# Antibody variants against the cysteine desulfuration protein SufE

Our target is SufE, a cysteine desulfuration protein from Micrococcaceae. The site centers on an acidic loop and extends over neighboring loops, a hydrophobic patch and a helix bearing arginines.

Target sequence: MHEQERLELLLEFSDNLPEPPERYAGHEDEMEQVIECQTPLFLALEFSDDPDPEVTIIISAPPEAPTTRGFAGVLVEGLSGHSASVILGVPDDMPNQLGLTKALTPLRLRGMTALLGRIKRNITSHQA

Starting antibody Fv: VH: QVQLQESGPGLVKPSETLSLTCTVSGFKNTHLSVHWVRQAPGKGLEWLGVIDDLGVTPYNTPFTSRLTISVDTSKNQFSLKLSSVTAADTAVYYCARLNGFAFEHWGQGTLVTVSS VL: EIVLTQSPDFQSVTPKEKVTITCRASQSIENALHWYQQKPDQSPKLLIKHASTLQSGIPSRFSGSGSGTDFTLTINSLEAEDAATYYCQQQYNGQATFGQGTKLEIK

The predicted pose of the binder on its target:
């Protein structure tokens, strides 16, 4: 896939990133900042009341950062709504396996990988 | 209510290490991140770096050789050390946190004077 | 590094007049530009985020505009309490930078 076509796909995911629920509006200071992302990005997880809970992934990302919103959108689309065990089974290098290395700078690819790692860490902490 | 409080010595000798602590309270989130910003007398604001509860610490590039930011998560304390100080490091030092995508929360600041 | 250049550095102003302060970025930062007010011996106070979004609790006489590289802070009817230094700020590329500041004094 040509680099421009990958960028256009990321912009599509950026547009489709769900906005956080209203209870988080103005309360990003109660979310986890993913500081590996160069633009400010905030993460929260919600869990269903089950032994292997369904995980809802909530991300607040600035509208002026379409590439950051794009990779966050890929993770939300692929992972949100799945069980904790399924999400924990995703390879830590999944962003590399999607072939995003040409569409993202090394720092942004690192940010996406760190976001996945933080999602998994939060799931592990919830289950402990 | 939410609070950020800087503390440390007001006077540091040249060539020594400046050490400050920021204590954060009033947030329910256990995954805190804290930024450090300074302001020399009569001058503008200068961002120094950020740290989170995992110890991830992006620094402002010119400070990478002299600056160490660290965290004690058991106390929600975030520390700044700046080595080999000169008079140019005299400033008010702030800790701050983002809300939304801007610095909404600031400590009161603490003046550090570098003098013989 | 993204450099923010404010204009003017200093302005002596009359109450109830309209005041404009500009901030120019050395490269496009889209809407990732924030404005702060700082009074003597106080911490900075967030006024406007994302170029034009007024922070809760800030009087409606303050407004912001612009995108890309050129941004403006406007005070539509200056009050005496608005005497302060104003800073623009960005962290579009992970390195936060501030403008050099614009000091407003009341005549």
């Amino acid at each position: 896939m040509h680099e421009q076509e990958r960028l256009e796909l990321l912009l599509e995911f950026s547009d489709n990133l769900p906005e956080p629920p209203e209870r988080y509006a103005g309360h990003e200071d109660e979310m986890e900042q993913v500081i590996e992302c160069q633009t400010p990005l905030f993460l929260a997880l919600e869990f269903s009341d089950d032994p292997d809970p369904e995980v809802t992934i909530i991300i607040s990302a600035p509208p002026e950062a379409p590439t950051t919103r794009g990779f966050a959108g890929v993770l939300v689309e692929g992972l949100s709504g799945h069980s904790a065990s399924v999400i924990l089974g995703v390879p830590d290098d999944m962003p590399n396996q999607l072939g995003l290395t040409k569409a993202l700078t090394p720092l942004r690819l690192r940010g996406m990988t760190a976001l996945l790692g933080r999602i998994k860490r939060n799931i592990t902490s919830h289950q402990a | 209510q939410v609070q950020l409080q800087e503390s440390g010595p007001g006077l540091v000798k040249p060539s020594e290490t400046l050490s400050l602590t920021c204590t954060v309270s009033g947030f329910k989130n256990t995954h805190l991140s804290v930024h450090w910003v300074r302001q020399a007398p009569g001058k503008g604001l200068e961002w120094l770096g950020v740290i989170d509860d995992l110890g991830v610490t992006p620094y402002n590039t010119p400070f990478t050789s002299r600056l160490t930011i660290s965290v004690d998560t058991s106390k929600n304390q975030f520390s700044l050390k700046l080595s080999s100080v000169t008079a140019a490091d005299t400033a008010v030092y702030y800790c701050a946190r983002l809300n939304g995508f801007a610095f909404e929360h600031w400590g009161q600041g603490t003046l550090v004077t570098v003098s013989s | 590094e993204i450099v923010l250049t404010q204009s003017p550095d200093f302005q002596s102003v009359t109450p109830k007049e309209k005041v404009t302060i500009t901030c120019r970025a050395s490269q496009s930062i889209e809407n990732a530009l924030h404005w702060y007010q700082q009074k003597p011996d106080q911490s900075p106070k967030l006024l406007i985020k994302h170029a034009s979004t007024l922070q809760s609790g800030i009087p409606s006489r303050f407004s912001g505009s612009g995108s890309g590289t050129d941004f403006t802070l406007t005070i539509n009817s200056l009050e005496a309490e608005d005497a302060a230094t104003y800073y623009c700020q960005q962290q579009y590329n992970g390195q936060a930078t501030f403008g050099q500041g614009t000091k407003l004094e009341i005549k």

Antibody residues carry H: or L: for the heavy or light chain, target residues have no prefix, and numbering is sequential along each chain. The heavy chain faces the acidic loop from G26 to Q33, the patch around P40, F42 and P62, and the helical residues I35, R118 and R121. The light chain reaches Q38, P40 and E64.

Every structure and every effect on binding that we discuss is predicted by computation, not measured. We compare each variant with the running best, beginning with the starting design.

## H:N99->K + L:A32->H + L:G94->F

H:N99, in CDR-H3, hydrogen-bonds to the backbone of G26, E28 and D29. L:A32 rests against E64, and L:G94 pairs backbone to backbone with Q38.

With all three replaced, the antibody is predicted to bind far worse, and we keep the starting design. No reliable pose emerges. Each replacement is larger, so crowding is plausible, but we cannot single out one mutation.

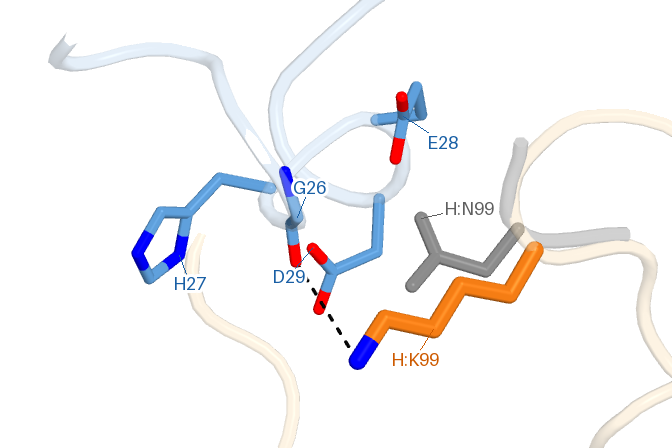
H:N99->K beside G26, H27, E28 and D29, with the old side chain in gray, the new one in orange and target residues in blue. Only one of the repeated predictions is pictured each time, with dashes for its possible hydrogen bonds; the text follows the consensus of the predictions, so the two can differ.

## H:H31->K + H:P58->Y + H:N99->D

Here H:H31 lies against E32, H:P58 touches I35, and H:N99 holds the acidic loop's backbone.

This combination is computed to be strongly unfavorable and is set aside. Its placement on the target is uncertain. Aspartate lacks asparagine's donor group and brings negative charge to an acidic loop, which could explain the result, though the other mutations may contribute.

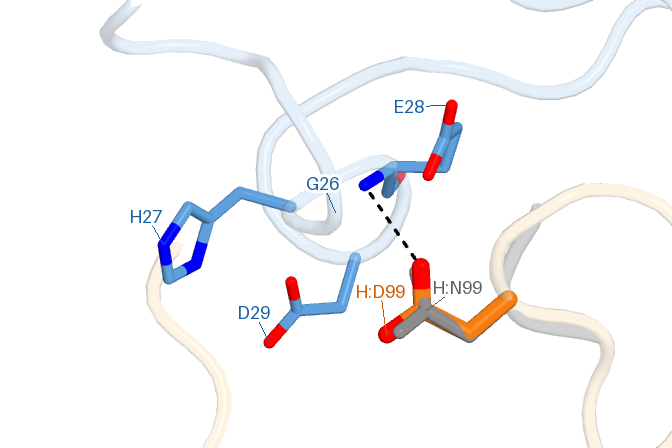
H:N99->D with target residues G26 through D29.

## H:I51->L

H:I51, in CDR-H2, only grazes I35, and leucine is its isomer.

The modelled interface deteriorates sharply, so isoleucine stays. There is no dependable pose, and so faint a contact does not explain the loss. Perhaps isoleucine's branching supports the shape of CDR-H2.

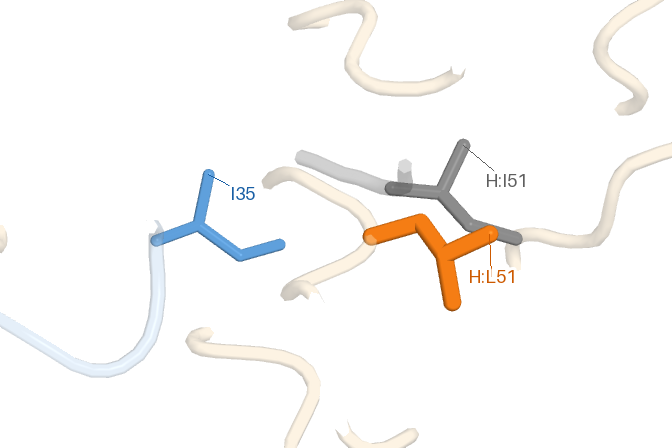
H:I51->L near I35, with the variant laid onto the earlier design's pose.

## L:Q91->N

In CDR-L3, L:Q91 sits against P40. Asparagine keeps the amide on a side chain one carbon shorter.

The mutation is expected to help, and this variant becomes the running best. L:N91 still touches P40, so the contacts offer no clear reason. The shorter side chain may simply fit more comfortably.

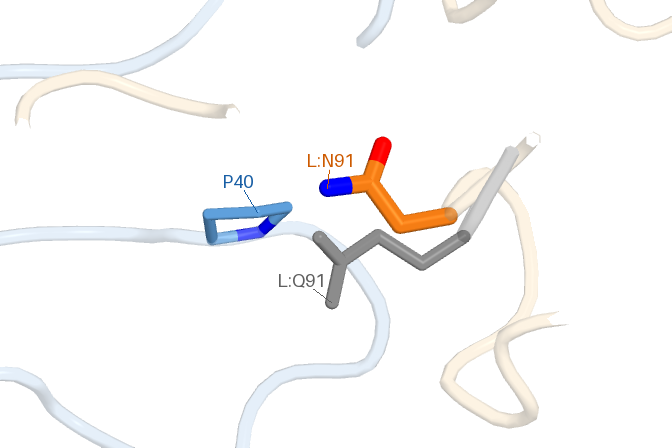
L:Q91->N next to P40.

## H:F101->D

The ring of H:F101, in CDR-H3, spreads across P40, F42, S60, A61 and P62.

With aspartate there, the antibody is predicted to bind much worse, and we retain phenylalanine. The variant finds no trustworthy pose. A likely reason is the cost of taking a charged group out of water and pressing it against a largely nonpolar surface.

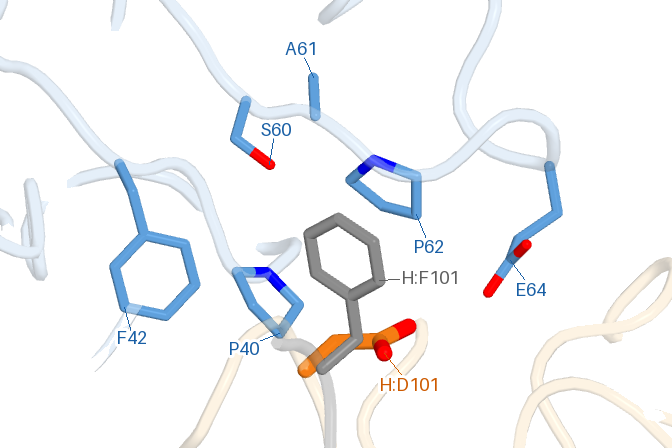
H:F101->D, superimposed on the earlier design's pose, with P40, F42, S60, A61, P62 and E64.

## H:H31->K + H:D53->Y + L:N31->T

H:H31 in CDR-H1 contacts E32, H:D53 in CDR-H2 has no lasting contact with the target, and L:N31 in CDR-L1 leans on E64.

The modelled interface improves, and all three mutations join the running best. H:K31 keeps the E32 contact and hydrogen-bonds to N122. H:Y53 lies against E32 and hydrogen-bonds to it, while L:T31 hydrogen-bonds to E64. Elsewhere, H:E104 comes close to the like-charged D29. The new bonds and a less negative binder plausibly outweigh that repulsion, but the credit belongs to the group.

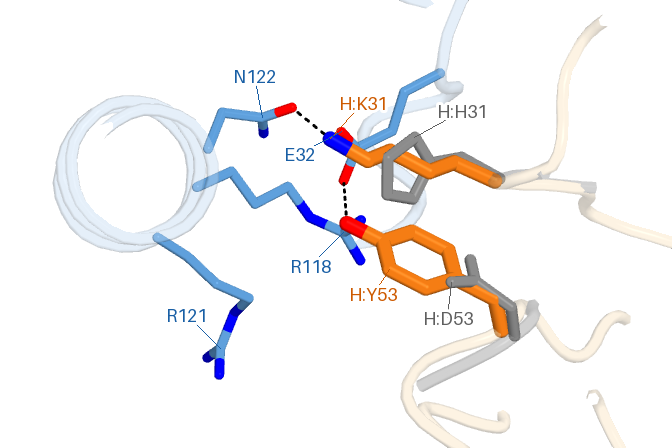
H:H31->K + H:D53->Y with E32, R118, R121 and N122.

## H:N29->S + H:N99->S + L:A32->G

H:N29, in CDR-H1, touches E30, bonds to it through its own backbone, and also bonds to the backbone of M31. H:N99 engages the same loop, and L:A32 meets E64.

Together these mutations are expected to hurt badly, and none is kept. H:S29 retains only the backbone bond to E30, while H:S99 and L:G32 scarcely reach the target. The bonds from H:G100 to E28 and L:H50 to E64 disappear, although L:Y92 gains contact with E64 and H:E104 no longer sits near D29. The smaller residues probably leave the loops too loosely held.

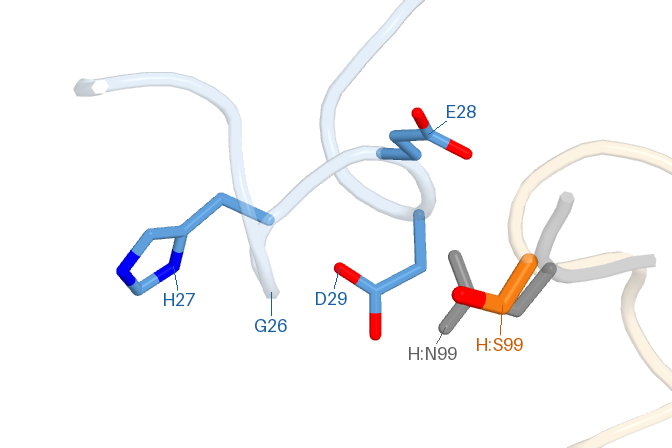
H:N99->S, from the combined variant, with G26 through D29.

## H:N99->S

Now we take one of those mutations alone, exchanging the amide that bonds to G26, E28 and D29 for a hydroxyl.

It is computed to be highly unfavorable, and asparagine remains. Serine merely brushes E28 and D29. In CDR-H1, H:F27 loses its contact with E30, and H:K28 and H:N29 lose their backbone bonds to it. We can infer that H:N99 helps position the acidic loop for CDR-H1 as well.

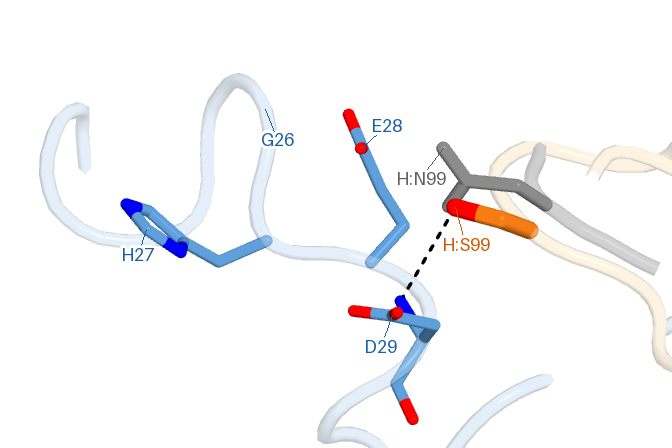
H:N99->S alone, facing G26, H27, E28 and D29.

## H:Y53->K

H:Y53 offers E32 both a ring surface and a hydrogen bond. Lysine brings a flexible chain with a positive charge.

This variant is predicted to bind far worse, so we keep tyrosine. H:K53 makes no persistent target contact, and the antibody adopts a different pose. Opposite charge alone apparently cannot replace the ring's fit against E32.

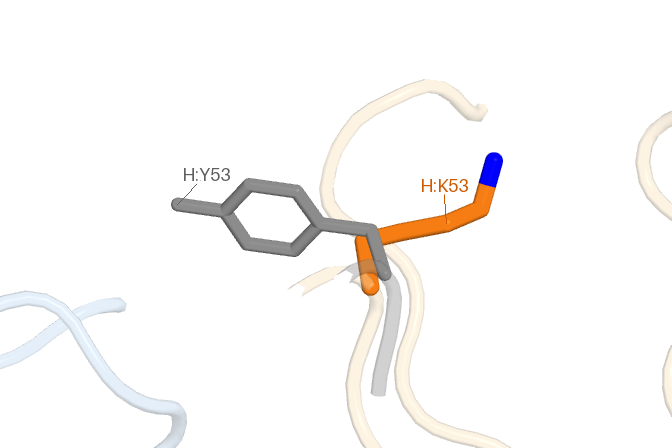
H:Y53->K with the old binder laid onto the new pose, where no target residue is near enough to be drawn.

## H:F101->S

We return to the phenylalanine covering P40, F42 and S60 through P62, this time substituting a small, neutral residue.

The modelled interface comes out about even, and the running best stands. Serine only skims P40, P62 and E64, and the bonds from H:G100 to E28 and L:T31 to E64 are lost. The contacts do not explain this tolerance. It does suggest that aspartate's problem is its charge more than the missing ring.

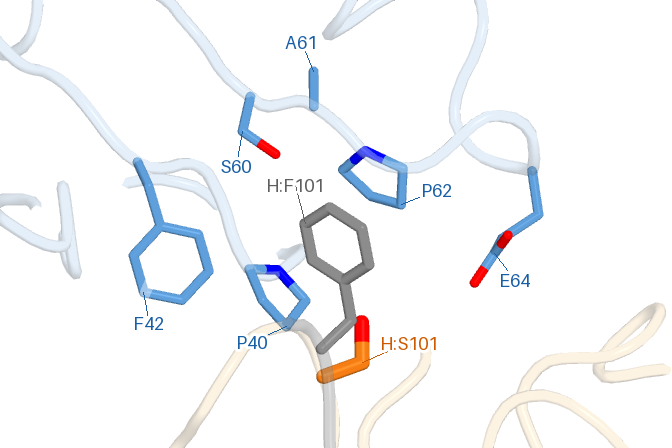
H:F101->S with P40, F42, S60, A61, P62 and E64.

## H:K31->R

H:K31 runs alongside E32 and hydrogen-bonds to N122. Arginine carries the same charge on a broader tip.

The exchange is computed to be roughly neutral, so lysine stays. Arginine preserves both interactions and also rests against N122. Either long, basic side chain seems able to span this space.

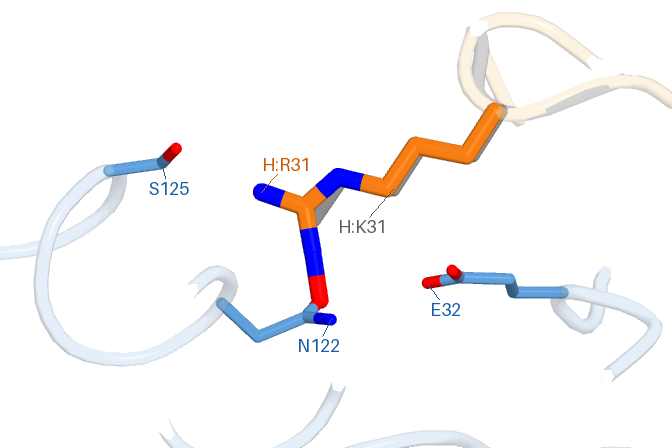
H:K31->R near E32, N122 and S125.

## L:A32->Y

In CDR-L1, the small L:A32 touches E64. Tyrosine adds considerable bulk.

The antibody is predicted to bind about as well as before, and we continue with alanine. Tyrosine contacts T39, P62, E64 and A65 and bonds to the backbone of the latter two. However, L:E30 loses its contact with E64, and L:H50 its hydrogen bond. The gains and losses may cancel.

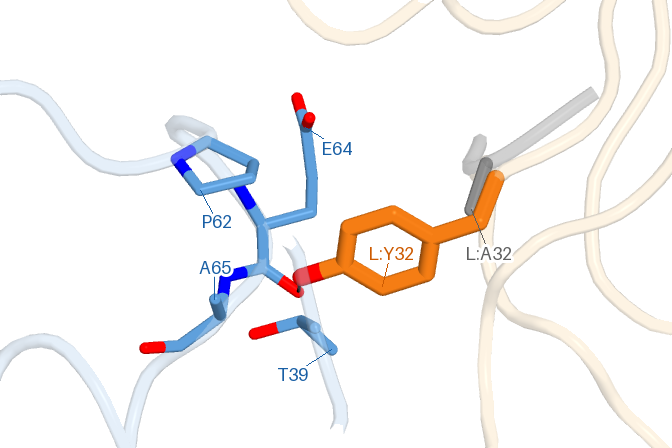
L:A32->Y among T39, P62, E64 and A65.

## L:Y92->L

L:Y92, in CDR-L3, makes only glancing contact with Q38, T39 and E64.

Leucine is computed to be favorable and enters the running best. L:L92 settles against E64, and its backbone hydrogen-bonds to T39. The backbone of L:A32 gains a bond to E64, while L:N91 loses contact with P40. The smaller side chain may let the light-chain backbone approach the target more closely.

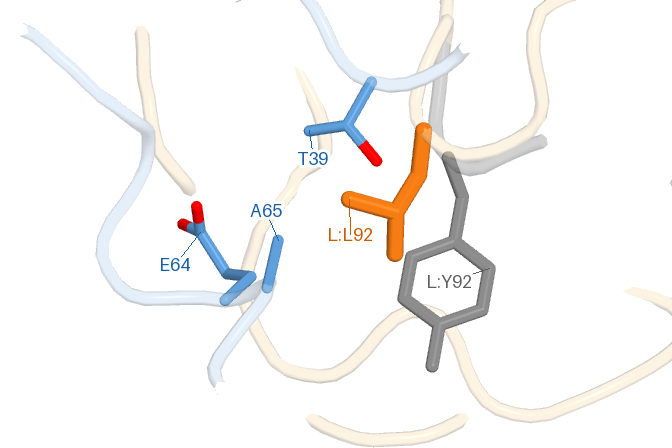
L:Y92->L with T39, E64 and A65.

## L:T31->S

L:T31 both touches E64 and hydrogen-bonds to it. Serine keeps the hydroxyl and drops the methyl group.

This mutation is expected to make little difference, and threonine is retained. Serine still contacts E64 but lacks the hydrogen bond, which suggests that this bond contributes little.

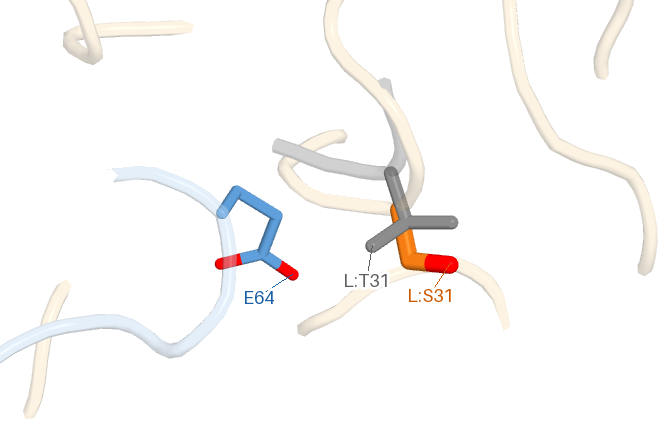
L:T31->S beside E64.

## H:N99->Y

Here an aromatic side chain replaces the asparagine that rests on D29 and bonds to the backbone of G26, E28 and D29.

The modelled interface deteriorates greatly, leaving the running best unchanged. Tyrosine lies against G26 and bonds to the backbone of G26 and H27. As with serine alone, H:F27 loses its contact with E30, and H:K28 and H:N29 lose their backbone bonds to it. The loop seems to need hydrogen bonds delivered at asparagine's particular reach.

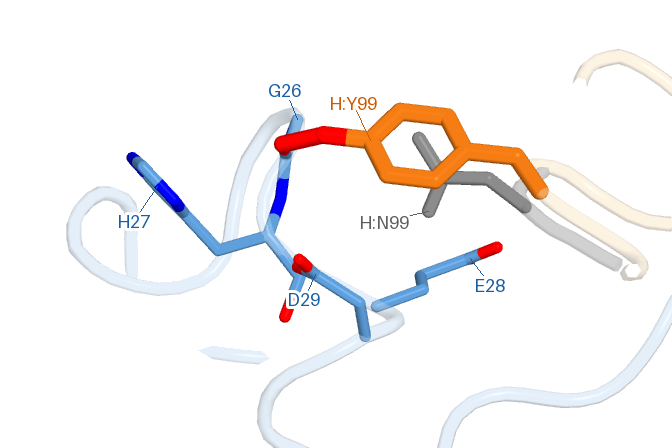
H:N99->Y with G26, H27, E28 and D29.

## The overall best design

The best design carries H:H31->K + H:D53->Y + L:N31->T + L:Q91->N + L:Y92->L. It is predicted to bind far better than the start, and its interface is modelled with confidence.

Final sequence: VH: QVQLQESGPGLVKPSETLSLTCTVSGFKNTKLSVHWVRQAPGKGLEWLGVIDYLGVTPYNTPFTSRLTISVDTSKNQFSLKLSSVTAADTAVYYCARLNGFAFEHWGQGTLVTVSS VL: EIVLTQSPDFQSVTPKEKVTITCRASQSIETALHWYQQKPDQSPKLLIKHASTLQSGIPSRFSGSGSGTDFTLTINSLEAEDAATYYCQQNLNGQATFGQGTKLEIK

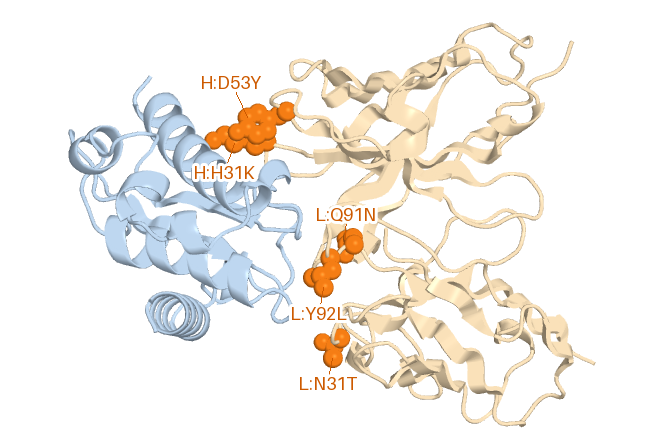
The whole final complex, with SufE in pale blue, the antibody in pale orange and side chains that differ from the start as orange spheres.

## What SufE wants from a binder

Most clearly, the predictions favor asparagine at H:99, bonding to the acidic loop's backbone while CDR-H1 holds E30. Near E32, they favor tyrosine at H:53 and accept lysine or arginine at H:31, reaching N122. CDR-H2 also covers I35 and pairs H:D52 with R118 in a salt bridge, although no variant isolates those interactions.

On the light chain, the predictions prefer the shorter amide at L:91 and leucine at L:92, in an interface with backbone hydrogen bonds to Q38, T39 and E64. They tolerate serine at L:31, tyrosine at L:32 and serine at H:101, so more contact need not mean better predicted binding.

What they advise against is replacing H:N99, putting a negative charge at H:101, trading the ring at H:53 for lysine, and assuming that a swap as conservative as H:I51->L is harmless.